# Fitting a minibinder to the strands and loops of Hsp33

This site on Hsp33 from Staphylococcaceae poses a problem of mixed chemistry. Its strands and loops place aromatic and aliphatic side chains close to charged and polar ones. A binder has to cover the greasy surfaces while leaving the polar groups either a partner or access to water.

Target sequence: MKSTVYKYMDQSKAFRIFVIKEDKNTIESDVIGLSSFASILLSQEERISFYFKDINNEKILTTDIYSNHNFTYKIYNDTKCDGLLFVTKSKLKNFGASYNSILEYQSLNLIDNFESYYRQSEQLEVSIFRISNHLIMIQPLPFYNEDDYKTLKSLFYKHLESSLNTLIFTEKINVNFEETV

Starting minibinder, 68 residues: MNYEGFSPEERELVAEHIKFLVERDREAGLIDDATAADIERIWDLIAAGDFLAAEEANRELERRQEQR

A model of the two together, with the target as the first chain:
Amino acid sequence: MKSTVYKYMDQSKAFRIFVIKEDKNTIESDVIGLSSFASILLSQEERISFYFKDINNEKILTTDIYSNHNFTYKIYNDTKCDGLLFVTKSKLKNFGASYNSILEYQSLNLIDNFESYYRQSEQLEVSIFRISNHLIMIQPLPFYNEDDYKTLKSLFYKHLESSLNTLIFTEKINVNFEETV
Amino acid sequence: MNYEGFSPEERELVAEHIKFLVERDREAGLIDDATAADIERIWDLIAAGDFLAAEEANRELERRQEQR
Repeated sequence: MKSTVYKYMDQSKAFRIFVIKEDKNTIESDVIGLSSFASILLSQEERISFYFKDINNEKILTTDIYSNHNFTYKIYNDTKCDGLLFVTKSKLKNFGASYNSILEYQSLNLIDNFESYYRQSEQLEVSIFRISNHLIMIQPLPFYNEDDYKTLKSLFYKHLESSLNTLIFTEKINVNFEETV
Repeated sequence: MNYEGFSPEERELVAEHIKFLVERDREAGLIDDATAADIERIWDLIAAGDFLAAEEANRELERRQEQR
């Protein structure tokens, strides 16, 4: 199965913008979109795994994502719950140097949970949000202007199509994925 | 994140998670059996609080992987 990510820059070249068109607004479509974005944020030869468990240590969902833009996922339960998110980031051939995070989450909100991971554990500023049938990630580059960042997000919410038309298209990224057993 | 910053309970939870990922990678052929066993041993030592032994084992694994 495939996901297509459209990559843009803003006119000032201060922001990278990634867009996925999705027909559905479901837990599964969020896993696919967020995993696709995660594959793009990885460095060469990296992998990252997100594993959500509820407060009773029961499996909720997992996604296992590779820098070559491949991922596998499984959804065990999509009930909104509280729990723990386990994230492991490593090199493909060296798990001894893995970087592990445990984050508490409330009311299973995947977009917020992925954003929180990047900010808290990687000190990486990103904004991820859904508008209509688009999942959008904005990644500010170093020394970005905070007011410009807020304005860009506001324009997406107010005027999605015209805002997209002002961007500089740079790349189309194909992501391959499979649901595991 | 440094595993020395985790509580004993948190270290056990991470170790369980790492073993789950390691088994999936081994079954998929992404790592060999020896590498999988080394990683599981490292995380058994971390969960037990034997950080010196875990660091020694991890340095040996890293050294072996760099020789490839």

The structures here are computed, and every effect on binding is a prediction drawn from them, not a measurement. Each step makes swaps in the binder and is compared with the running best, initially the starting design.

## Helix 1 against the strands

Step 1. Is the H17M+L21H variant worse at binding than the running best?

Result: Yes, it is predicted to be far worse, and is dropped. Binder H17 lies against target Y51 and F86 and hydrogen-bonds to T88, while binder L21 covers target S49 and T88. The variant cannot be placed reliably. Losing a hydrogen bond and making a packing residue more polar could both contribute.

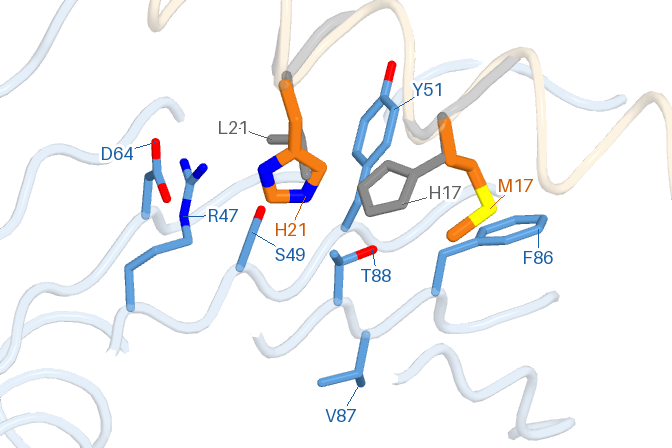
H17M+L21H overlaid on the earlier pose near target S49, Y51, F86 and T88, with old side chains gray, new ones orange and target residues blue. Each close-up shows one of several predicted models, with close polar atoms joined by dashes; the text counts only contacts that most of the models share.

Step 2. Imagine a binder that differs from the running best only by I18L+R24L. How does its affinity compare?

Result: Its predicted affinity is lower, so the starting design stays. Binder I18 rests on target T88, and binder R24 forms a salt bridge with target D64. The variant's pose is uncertain, but leucine cannot supply that charge pair, which is a plausible cost.

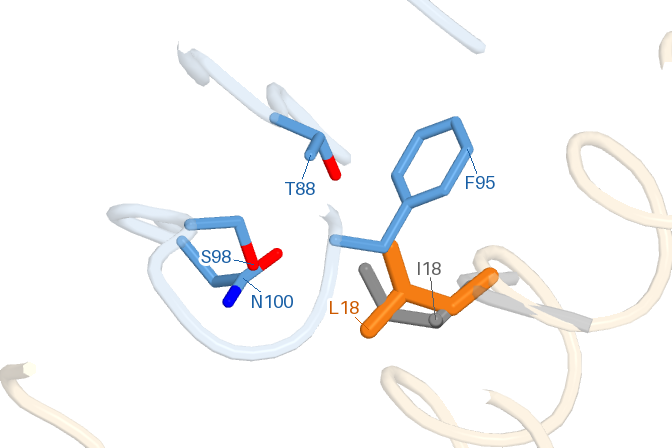
I18L near target T88, F95, S98 and N100.

Step 3. Is L13M+H17N an improvement over the running best?

Result: Yes, it is a predicted improvement, and both swaps carry forward. Binder M13 keeps leucine's contact with target F86 and also reaches L84. Binder N17 stays against target Y51, giving up histidine's contacts with F86 and T88 for a hydrogen bond to K53. Flexible methionine may suit the greasy patch, and a small amide the lysine, but their contributions cannot be separated.

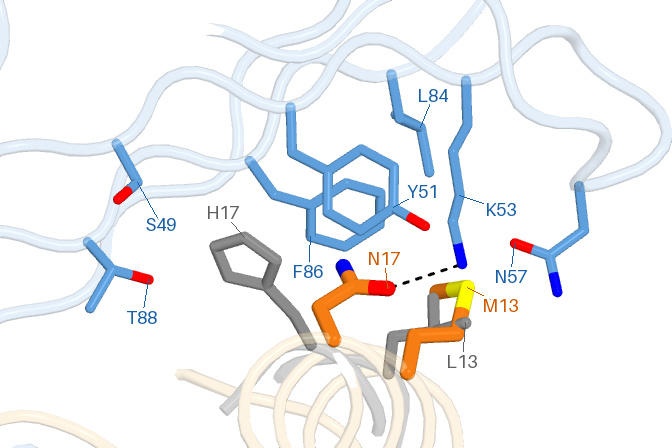
L13M+H17N near target Y51, K53, L84 and F86.

Step 4. Is the D25F variant a poorer binder than the running best?

Result: Yes, it is modelled as poorer, and binder D25 stays. The aspartate pairs with target R47, although it also sits near the like charge of target D64. Phenylalanine touches both, along with target Y66 and F95. That broader packing apparently fails to repay the lost salt bridge.

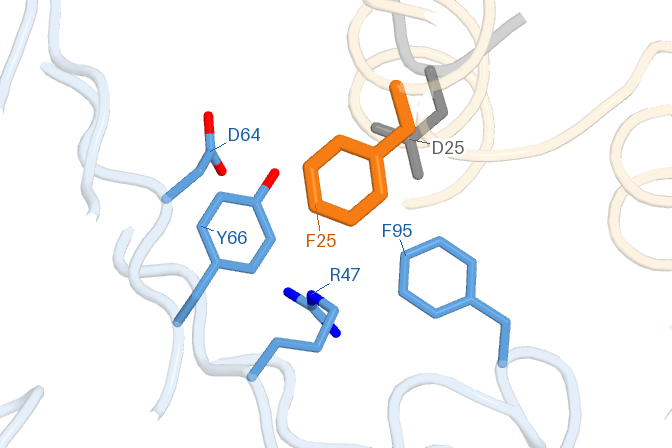
D25F among target R47, D64, Y66 and F95.

Step 5. Does M13F+F20Y bind worse than the running best?

Result: Yes, far worse in the prediction, and neither swap is kept. Binder M13 sits on target L84 and F86, and binder F20 on target Y51 and K59. One swap introduces a rigid ring and the other a hydroxyl. Without a dependable pose, the contacts cannot show which matters.

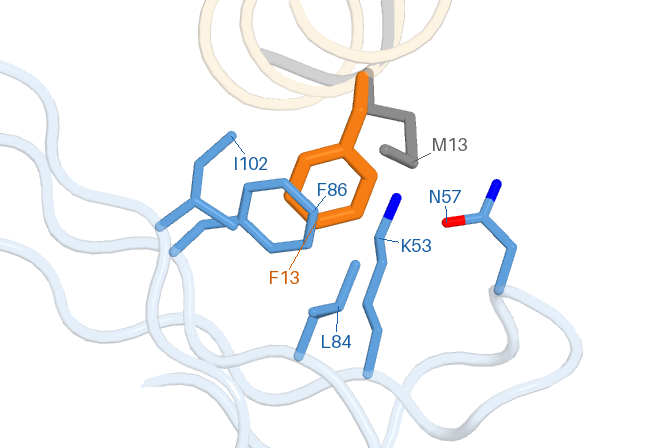
M13F overlaid on the earlier pose near target L84, F86 and I102.

## The N-terminal loop and helix 1

Step 6. Suppose F6K is the only difference from the running best. What happens to affinity?

Result: It is predicted to fall sharply, so binder F6 stays. This loop residue lays its ring on target N100 and I102, and with lysine there, no convincing complex emerges. A charged, flexible chain is probably a poor cover for the target's isoleucine.

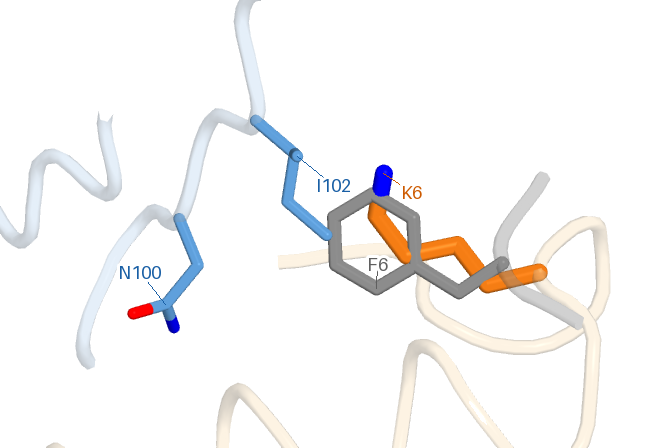
F6K overlaid on the earlier pose beside target N100 and I102.

Step 7. Does I18L+R24L improve on the running best now that it carries M13 and N17?

Result: No, predicted binding again weakens, and the pair is dropped. Binder L18 touches target T88 as isoleucine does, but binder L24 loses the bridge to target D64 and finds no lasting partner. This suggests that position 24 bears the cost, though neither swap is tested alone.

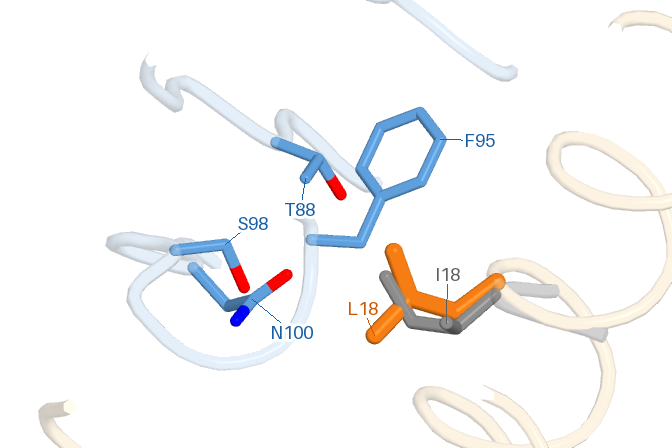
I18L beside target T88, F95, S98 and N100.

Step 8. Is N2S+F6L a poorer binder than the running best?

Result: Yes, it is computed to be poorer and is set aside. Binder S2 preserves asparagine's packing against target Y99 and its hydrogen bond to the N100 backbone. Binder L6 still reaches target I102 but no longer N100, so the missing ring is the likelier cause.

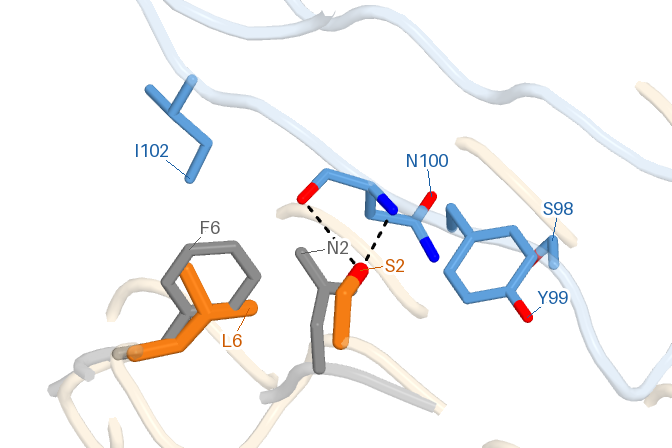
N2S+F6L near target Y99, N100 and I102.

Step 9. Is E16R worse at binding than the running best?

Result: Yes, it is expected to be much worse, and binder E16 stays. The glutamate forms a salt bridge from helix 1 to target K53. The variant has no trustworthy pose, but reversing the charge presumably turns attraction into repulsion.

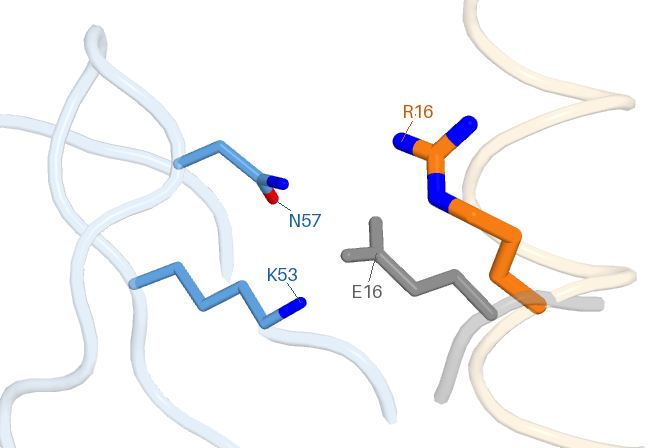
E16R near target K53 and N57.

## The hydrophobic patch and the loop after helix 1

Step 10. Picture the running best with only V14I+L30M changed. How does its affinity compare?

Result: Predicted affinity is higher, and this becomes the running best. Binder I14 keeps valine's contacts with target N100 and I102, though not F86 in this model. In the loop, binder M30 settles against target Y66, which leucine only grazes. Binder N58 also gains a hydrogen bond to target N94. A little more nonpolar reach may help at either swapped position.

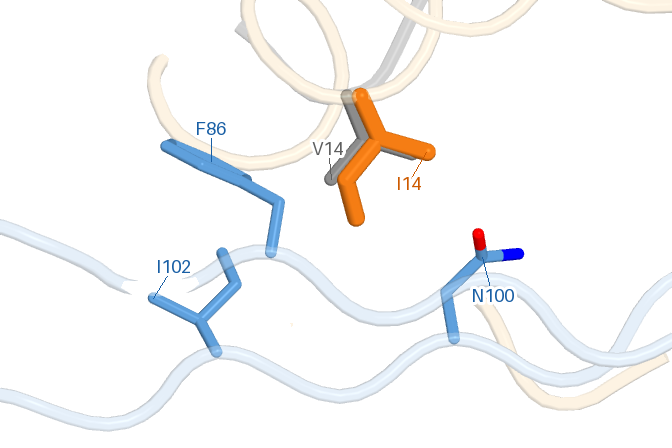
V14I near target F86, N100 and I102.

Step 11. Is M13F alone an improvement over the running best?

Result: No, it is a large predicted setback, so binder M13 remains. Methionine fits against target L84 and F86, whereas the phenylalanine variant cannot be positioned with confidence. The spot seems to accommodate leucine or methionine more readily than a bulky ring. This swap may also be enough to account for step 5.

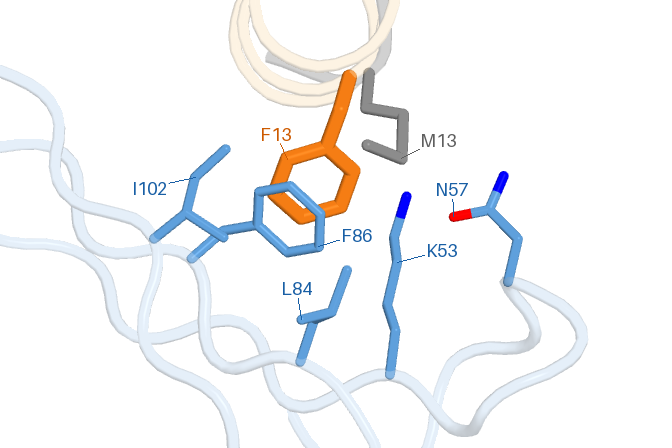
M13F overlaid on the earlier pose beside target K53, L84 and F86.

Step 12. Does F6L+M30Y make a poorer binder than the running best?

Result: Yes, a far poorer one by prediction, and it is discarded. Binder L6 loses the ring's hold on target N100 and I102, and binder Y30 only brushes target Y66. Binder N2 also lets go of target Y99 and the N100 backbone. Loosening two loops at once may explain the size of the loss.

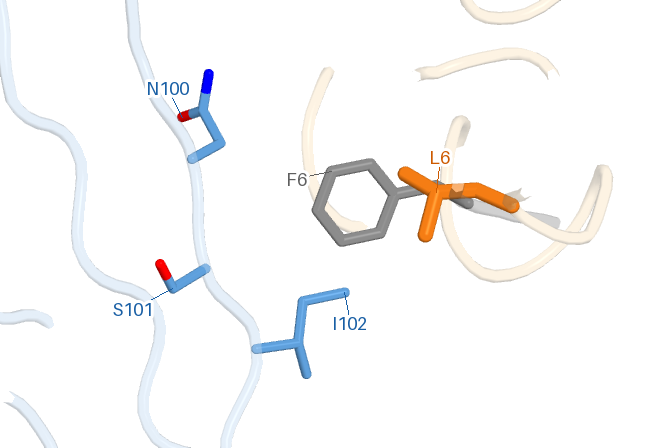
F6L near target N100, S101 and I102.

## The N-terminus, helix 3 and the middle of helix 1

Step 13. Is N2L+N58G worse at binding than the running best?

Result: Yes, it is modelled as worse, and both asparagines stay. Binder L2 loses the hydrogen bond to the target N100 backbone and scarcely reaches Y99. On helix 3, binder G58 loses the bond to target N94. Either loss could matter, and glycine may also destabilize the helix.

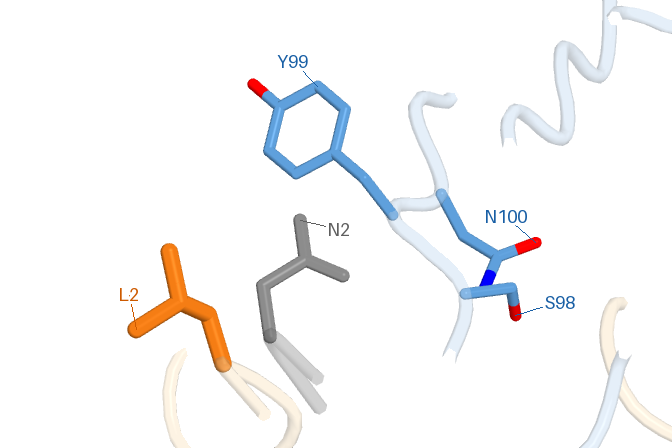
N2L near target S98, Y99 and N100.

Step 14. Imagine the running best altered only by N17M+N58Y. Where does its affinity stand?

Result: Lower, according to the prediction, so neither swap is kept. Binder M17 touches target Y51 and F86 but gives up the hydrogen bond to K53. Binder Y58 retains a bond to target N94 and adds packing against G96 and A97. As in step 4, extra packing seems not to make up for a lost polar partner, although the tyrosine could carry its own cost.

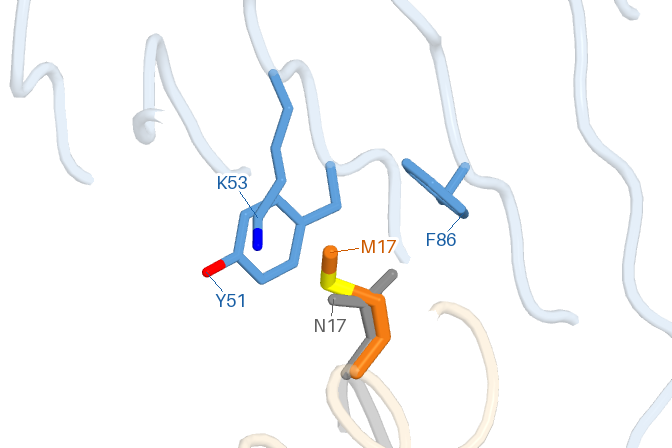
N17M near target Y51, K53 and F86.

Step 15. Is L21S+R24P an improvement over the running best?

Result: No, predicted binding is far weaker, and the running best stands. Binder L21 rests on target F95, while serine makes only glancing contacts. Binder P24 loses arginine's bridge to target D64 and just skims Y66. Proline also lacks a backbone NH and may distort helix 1.

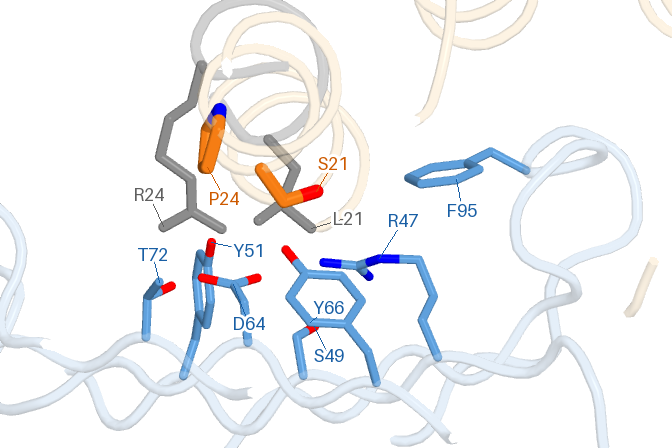
L21S+R24P near target R47, D64, Y66 and F95.

Step 16. Is Y3N a poorer binder than the running best?

Result: No, it is predicted to bind better, and the swap carries forward. Binder Y3, in the N-terminal loop, has no stable contact with the target, and asparagine only grazes target N100. The contacts do not explain the gain.

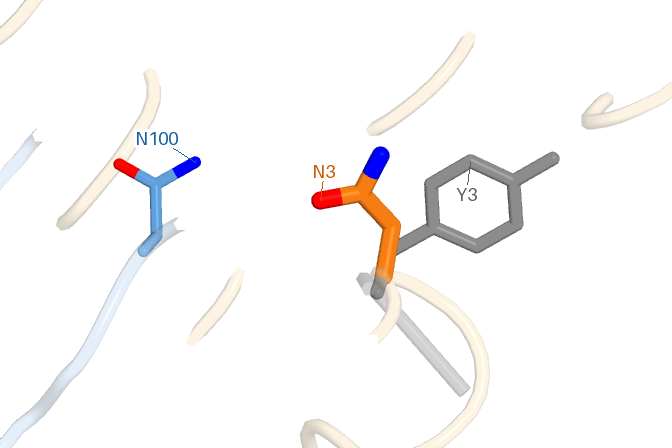
Y3N beside target N100.

Step 17. Does M1Q+N17L bind worse than the running best?

Result: Yes, its computed binding is worse, and it is dropped. Binder Q1 touches target A97, whereas methionine lies on Y99. Binder L17 keeps its contact with target Y51 but cannot hydrogen-bond to K53. Nearby, binder E16 and F20 lose their respective contacts with target N57 and K59. This again hints that the amide at position 17 is useful, without isolating it.

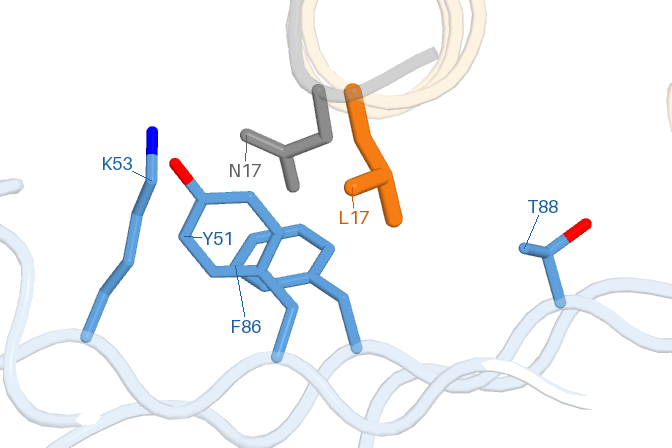
N17L near target Y51, K53, F86 and T88.

## The interface as a whole

The overall best is the design from step 16, carrying Y3N+L13M+V14I+H17N+L30M. It is predicted to bind far better than the start, and its interface is modelled with confidence.

Final sequence: MNNEGFSPEEREMIAENIKFLVERDREAGMIDDATAADIERIWDLIAAGDFLAAEEANRELERRQEQR

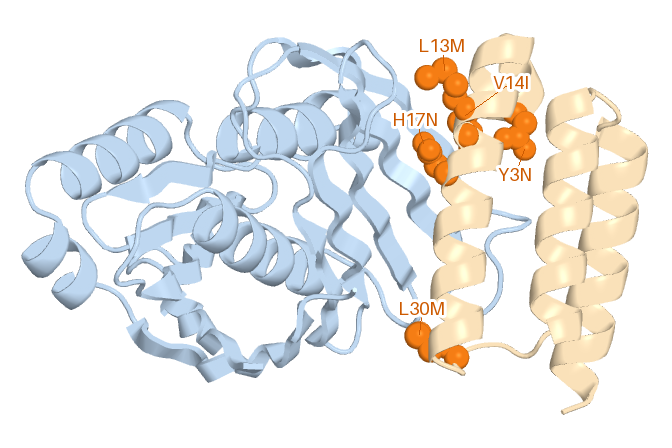
The final complex, with the target pale blue, the binder pale orange and side chains that differ from the start as orange spheres.

The predictions favor a first helix whose charges complement the target's strands: binder E16 opposite target K53, binder R24 opposite target D64, and binder D25 opposite target R47. Single swaps support the two acids, while the case for the arginine rests on paired swaps. Small amides also appear suitable, with binder N17 bonding to target K53 and binder N58 to target N94, though neither is tested alone.

Around these polar pairs, the models favor nonpolar side chains of particular shapes. Target F86, N100 and I102 are covered by the binder's aromatic F6, flexible M13 and branched I14. Binder F20 lies on target Y51, binder I18 and L21 on target F95, and binder M30 on target Y66. Binder position 3 does better with asparagine than tyrosine, for no evident reason.

In the binder, the predictions argue against phenylalanine at 13, lysine at 6 and charge reversal at 16. Less directly, they disfavor leucine at 6 and proline within helix 1. They also discourage giving up a salt bridge or the hydrogen bond to target K53 simply to gain more hydrophobic contact.